# A nanobody against an SRPBCC family protein

The target, an SRPBCC family protein from an Actinomycetes bacterium: MPPRPSYRTFVVERHIGAPRVVVWETLLDFLFEVAHGYTVPGDPPPHGPGAEIHFRLGQWDLVERTLTLEPPWRRVYEIVAGAPVKLYQATTALRDDGDECLFVWSYLADIHNDGSSDDFLERARAAITAAADMVVARVQ

The starting nanobody: QVQLVETGGGLVQPGGSLRLSCTASGFTISKDYMTWYRQAPGKQRELVAVITKSGRSSNYTDSVRGRFTISRDNTKNMVYLQMNSLKPEDTAVYYCNVGKKSSWGQGTQVTVSS

Predicted structure:
Amino acid sequence: MPPRPSYRTFVVERHIGAPRVVVWETLLDFLFEVAHGYTVPGDPPPHGPGAEIHFRLGQWDLVERTLTLEPPWRRVYEIVAGAPVKLYQATTALRDDGDECLFVWSYLADIHNDGSSDDFLERARAAITAAADMVVARVQ
Amino acid sequence: QVQLVETGGGLVQPGGSLRLSCTASGFTISKDYMTWYRQAPGKQRELVAVITKSGRSSNYTDSVRGRFTISRDNTKNMVYLQMNSLKPEDTAVYYCNVGKKSSWGQGTQVTVSS
């Protein structure tokens, strides 16, 4: 039998003092801006499934692809190139909290069993945390 | 001096319509999302509608969805609330607001009564 995957997960949660639809537009604008636009626009354009952004994280040149876009609350994406992992899939999600919202950014990663994924995931956790804080700051 | 001035309230029969306007002065609304709130006597102020900075997306509290429409005209520095199929429970003072600022105007009274 093949061995079970060695999954790693991470979650950042932030309460944001704005309605969910506002935070959603801010998140998409933020991602578009920090990536300097999409290298491949999605369908529907620009943000929909198939949209790709390229960016550098530390020593890694990454390509992310949007898998699912469900306005105004859920975006699922994966890293399709450049990361030292077998799989990296992440979600940004929003839930109503009265007139405000809860913002959640999480990932699931299948790692290499030789330790080569560890430095990347440490950087990814820091990057997601910093990005979530930047989204909060843009709204607040 | 930042100011938000709400107009267009009044007395209307159930099933009627009103259009509220919000004029902003001392700042430009184009950089922020806009909201309408309402406060009925003895109740907390509640969010009624929101429109994003771009104007491409809006949302509403459940009790008004399908009856109220928020819109914005950034060139006139104004926000609107079109209120159709009005009900007695819509009776309240209505306020607009900009982004996360807490600068409230005087509001405009809407009364729905037979």

The site centres on a target helix bearing Val21, Val22 and Glu25, preceded by a loop containing Ala18 and Pro19. The binder's Tyr33, in CDR1, lies against target Ala18, Pro19 and Val22. In CDR2, Val50 meets target Pro19, Thr52 rests on target Val21 and Glu25, and both Thr52 and Ser54 hydrogen-bond to that glutamate. Framework Leu47 touches target Asp99.

Numbering runs sequentially along each chain, without an antibody scheme. All structures and binding outcomes here are computational estimates, with no measurements behind them. Each trial changes the parent sequence, meaning the best design so far.

## Tyr33 and CDR2 at the start of the helix

Trial 1, Y33I, ranks far worse than the starting sequence. Isoleucine replaces the ring covering target Ala18, Pro19 and Val22, and no reliable pose emerges. A smaller, branched side chain probably cannot span this nonpolar patch.

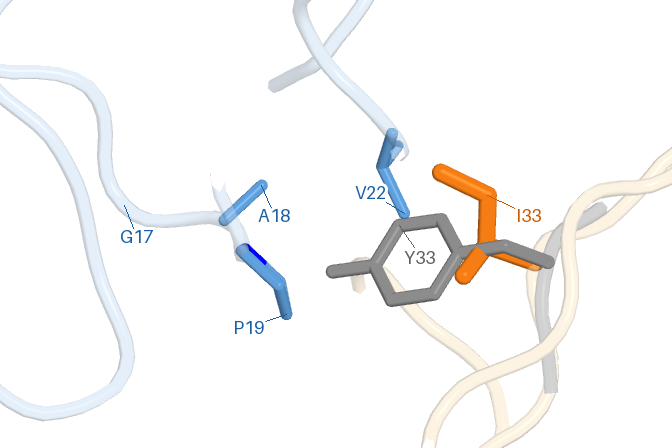
Y33I overlaid on the parent pose near target Ala18, Pro19 and Val22, with the old side chain gray, the new one orange and target residues blue. In every panel, a dashed line is a polar contact in that particular model; a bond that most other predictions lack is treated as absent in the text.

In trial 2, T52Q/S54G/R56G/K100L is predicted to diminish binding greatly. The binder gives up the hydroxyls facing target Glu25 and cannot be placed with confidence. Their loss is a plausible cause, though the changes are not separated.

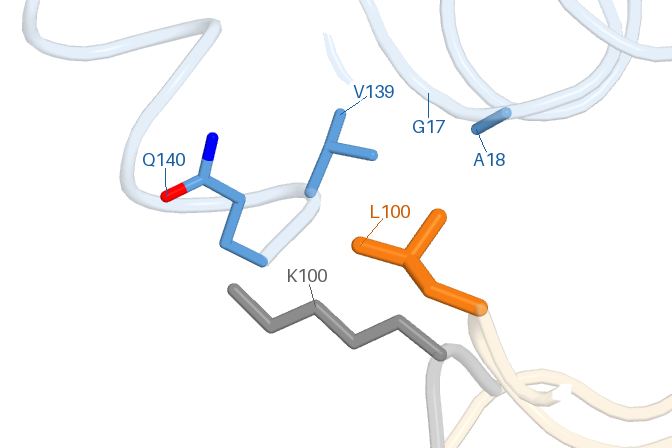
K100L near target Ala18, Val139 and Gln140.

Trial 3 combines Y33T/T52S/S54N/K100L and ranks much lower. It alters both the ring over target Pro19 and the partners of target Glu25, leaving the pose uncertain. Either disturbance could be responsible.

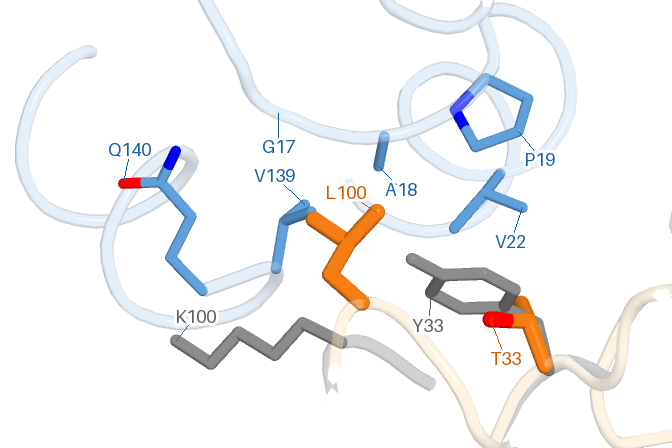
Y33T/K100L overlaid on the parent pose near target Pro19, Val22 and Gln140.

Trial 4, T52S alone, gives a far poorer predicted binder. Serine keeps a hydroxyl, yet no dependable pose remains. Threonine's methyl group may fit against target Val21 while orienting the hydroxyl toward Glu25.

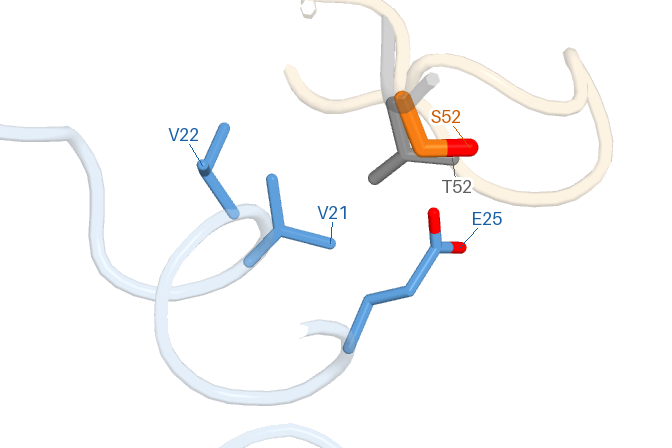
T52S overlaid on the parent pose beside target Val21, Val22 and Glu25.

With T52N/S54D/S57I/K100T, trial 5 ranks about level with the parent sequence. The nanobody sits differently: Asn52 meets target Phe32, Ile57 meets target Phe32, Glu33 and His36, and positions 52 and 54 no longer bond to target Glu25. This arrangement offers no clear advantage, so the starting sequence stays.

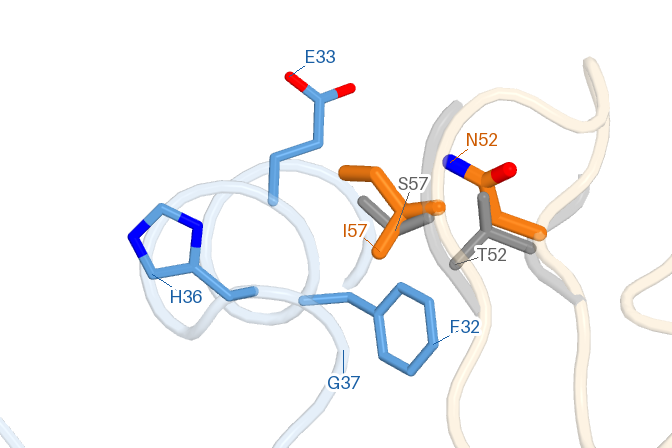
T52N/S57I near target Phe32, Glu33 and His36, with the old binder overlaid on the new pose.

## CDR2 along the helix face

Trial 6, G55S, ranks better and becomes the parent sequence. Neither glycine nor serine holds a target contact here, but binder Lys53 gains a backbone hydrogen bond to target Glu25. The effect may be indirect, through the shape of the loop.

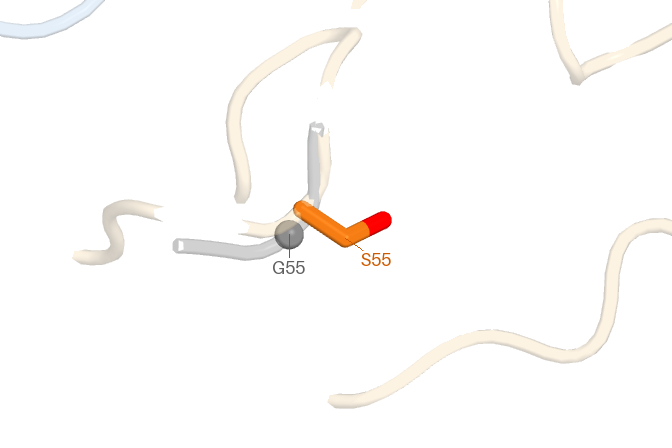
G55S, with no target residue close enough to draw.

In trial 7, S57Y is predicted to boost binding and is kept. Serine only grazes target Val21, whereas tyrosine lies against target Val21, Trp24, Glu25 and Pro71 and hydrogen-bonds to Trp24. Binder Val50 also gains contact with target Val21. A broad ring with a polar tip seems suited to this surface, covering nonpolar atoms while offering a hydrogen bond.

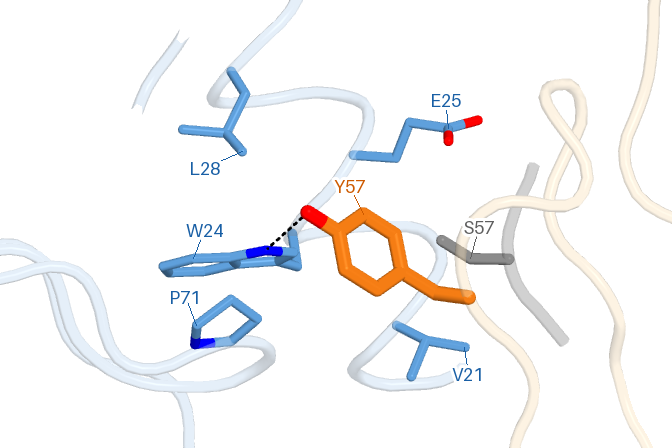
S57Y among target Val21, Trp24, Glu25 and Pro71.

Trial 8, S54W, ranks lower. Tryptophan leans on target Glu25 and bonds to Asp29, but serine's hydrogen bonds to Glu25 disappear. Other contacts shift: binder Arg56 gains a salt bridge to target Glu25, while Val50 and Lys100 lose their packing with target Val21 and Gln140, respectively. The gains apparently fail to repay the losses.

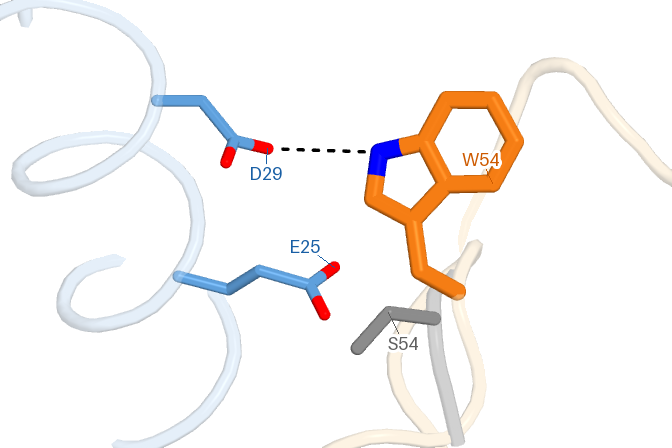
S54W beside target Glu25 and Asp29.

K53N/R56M, in trial 9, is expected to make a much weaker binder. Position 53 loses its backbone hydrogen bond to target Glu25, and position 56 its faint contacts with target Pro46 and His47. Removing positive charges near an acidic surface may also contribute.

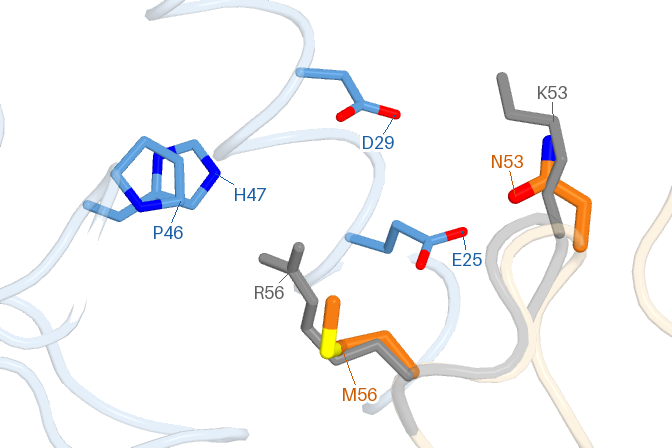
K53N/R56M near target Glu25, Asp29, Pro46 and His47.

## CDR1 and the flanks of CDR2

Trial 10, D32K/S58T, ranks higher, and both changes carry forward. Position 32 still has no lasting target contact, and position 58 still only brushes target Val21. Binder Thr52 gains packing against target Val22, but the contacts offer little further explanation.

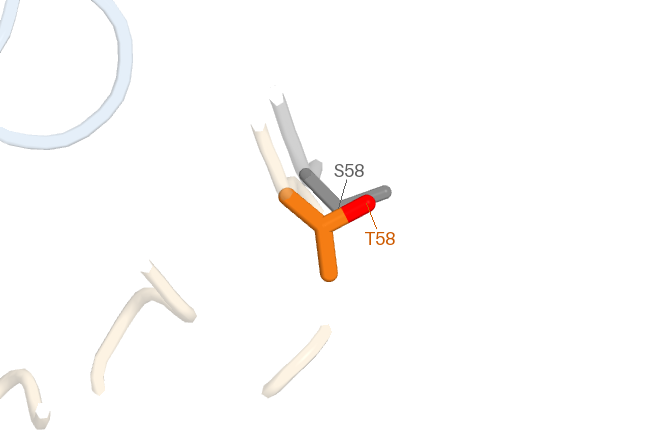
S58T, with no target residue near enough to show.

Trial 11, Y33W/S54I/Y57W/G99A, ranks far worse. Trp57 lacks tyrosine's hydrogen bond to target Trp24 and its contact with Pro71, and Ile54 has no hydroxyl for target Glu25. Binder Lys53 also loses a salt bridge to target Asp29. Trp33 still covers the nonpolar patch and bonds to the backbone of target Val139, so the damage may lie mainly in CDR2.

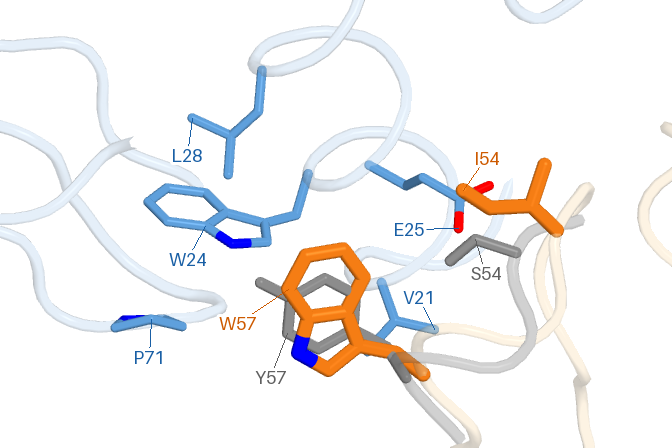
S54I/Y57W near target Val21, Trp24, Glu25 and Pro71.

In trial 12, S30E/M34A/S55G/R56I yields a better predicted binder and the new parent sequence. Positions 30, 34 and 55 make no stable target contact before or after, and Ile56 skims target Glu25 as arginine does. The contacts do not explain the gain. Glycine's return shows that Ser55 is dispensable in this background.

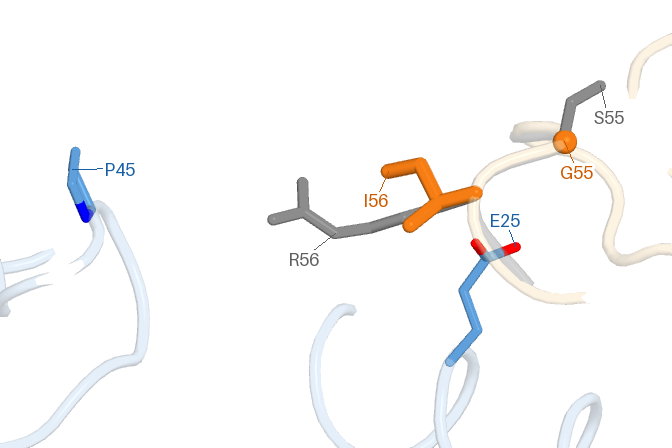
S55G/R56I near target Glu25 and Pro45.

## Around target Trp24, Glu25 and Asp29

Trial 13, K53H/S54H, is predicted to diminish binding. Both histidines keep backbone hydrogen bonds to target Glu25 and also bond to Asp29. However, the binder loses Lys53's salt bridge and Ser54's side-chain hydrogen bond. Mostly uncharged histidines may be poorer partners for these carboxylates.

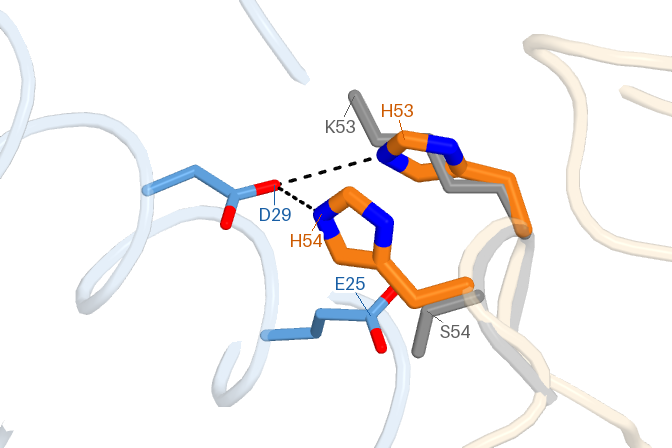
K53H/S54H beside target Glu25 and Asp29.

With K32E/Y57R, trial 14 ranks much lower. No trustworthy pose is found. Arginine may fit poorly where the tyrosine ring meets target Val21, Trp24 and Pro71, but reversing the charge of Lys32, which lightly touches target Gln140, could matter too.

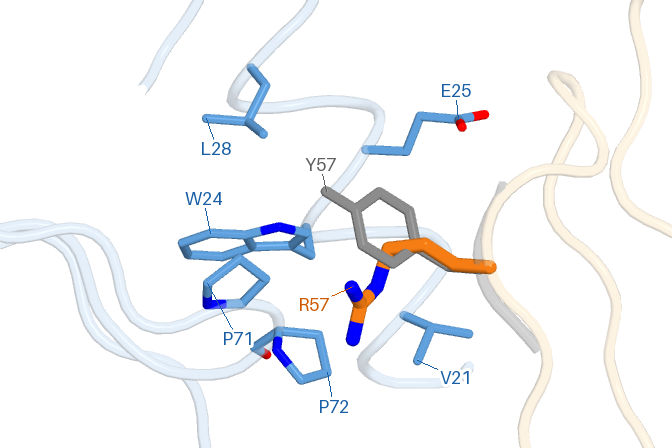
Y57R overlaid on the parent pose near target Val21, Trp24 and Pro71.

Trial 15, S54A, is expected to give a weaker binder. The backbone hydrogen bond to target Glu25 survives, while the side-chain bond goes. Because alanine is serine without its hydroxyl, this is the cleanest evidence that the hydroxyl contributes.

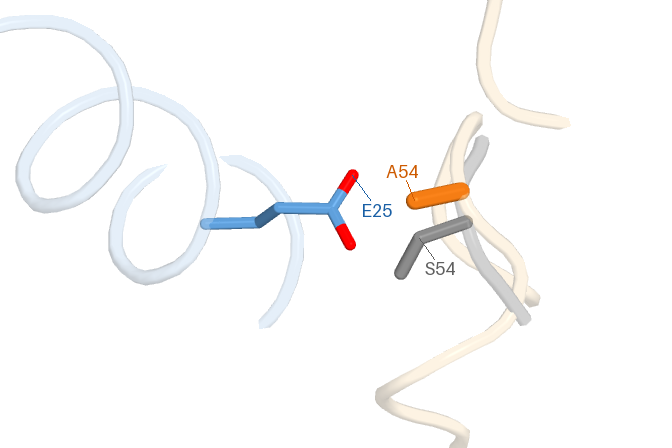
S54A beside target Glu25.

In trial 16, Y33F/Y57P ranks far worse. Phe33 keeps tyrosine's contacts, including a backbone-to-backbone hydrogen bond with target Gln140. Pro57 loses hold of the target, and binder Val50 and Thr52 lose their packing on target Val21. This points to proline, which removes the aromatic ring and constrains the backbone, although neither change is tested alone.

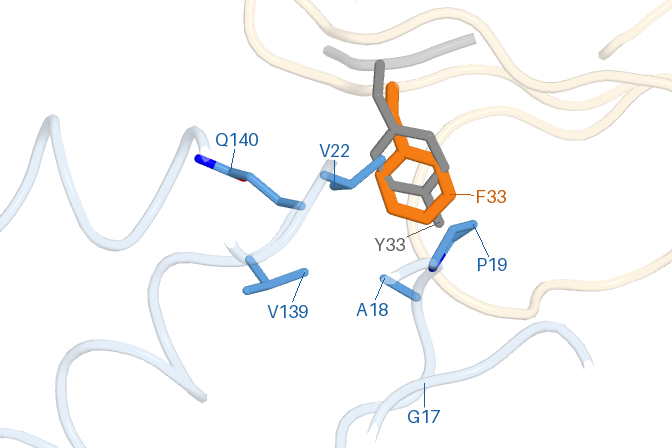
Y33F near target Ala18, Pro19, Val22 and Gln140.

Trial 17, S54G/I56P/T58L/G99D, produces a much poorer predicted binder. Gly54 retains only the backbone bond to target Glu25. Binder Tyr33, Lys53 and Tyr57 lose interactions with target Gln140, Asp29 and Val21, respectively, despite a new salt bridge from binder Lys100 to target Glu100. Glycine and proline may reshape CDR2 enough to loosen several contacts together.

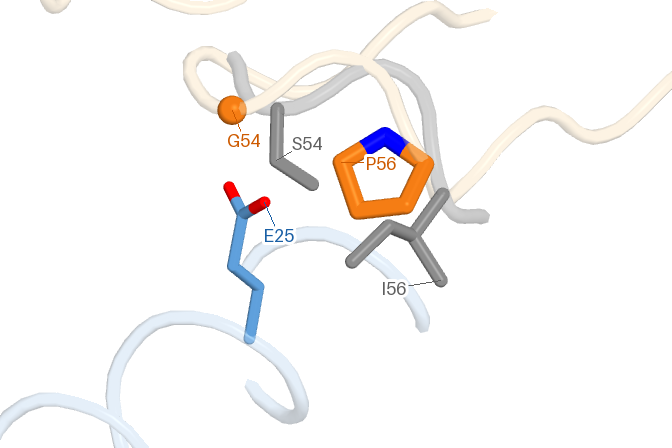
S54G/I56P beside target Glu25.

Trial 18, T52W, ranks far lower. The binder has no convincing placement once threonine's fit against target Val21 and Glu25 is removed. Since serine also fares badly here, the position appears to need a particular size and shape as well as a hydroxyl.

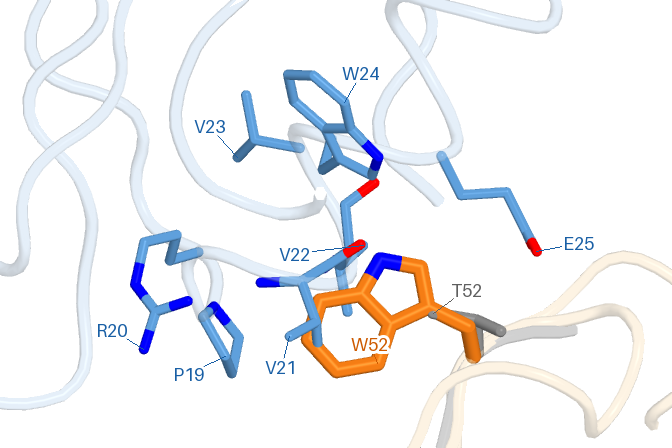
T52W overlaid on the parent pose near target Val21, Val22 and Glu25.

## The whole interface

The best design comes from trial 12. It carries S30E/D32K/M34A/R56I/S57Y/S58T, ranks far better than the start and has a confidently predicted interface.

Its sequence: QVQLVETGGGLVQPGGSLRLSCTASGFTIEKKYATWYRQAPGKQRELVAVITKSGIYTNYTDSVRGRFTISRDNTKNMVYLQMNSLKPEDTAVYYCNVGKKSSWGQGTQVTVSS

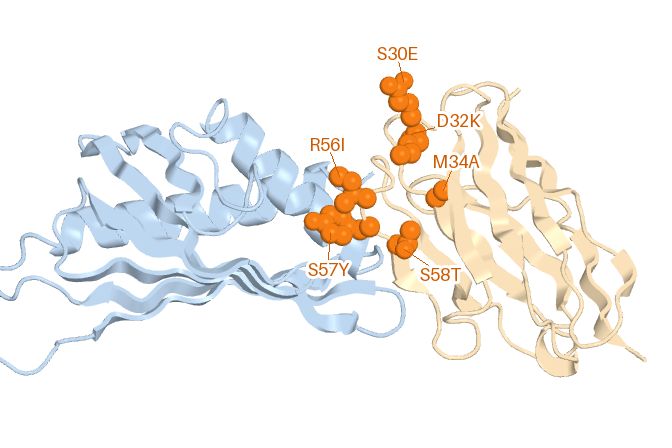
The final complex, with the target pale blue, the binder pale orange and side chains that differ from the start as orange spheres.

The predictions favor aromatic side chains on either side of a compact hydrogen-bonding loop. Binder Tyr33 covers target Ala18, Pro19, Val22 and Gln140. Other aromatics keep much of that packing, but appear only in lower-ranked combinations. At binder position 57, tyrosine supplies both packing around target Val21 and Pro71 and a hydrogen bond to Trp24.

Between these rings, the favored partners for target Glu25 are the small hydroxyl side chains of Thr52 and Ser54, together with the CDR2 backbone. Binder Lys53 adds a positive charge opposite target Asp29, while binder Leu47, Val50, Asn59 and Lys100 provide supporting packing.

The predictions argue against shrinking binder position 33, resizing Thr52 or removing Ser54's hydroxyl. Less directly, they disfavor replacing Lys53 or Tyr57 and putting proline at 56 or 57. With that core intact, they leave room for gains at binder positions that have little contact with the target.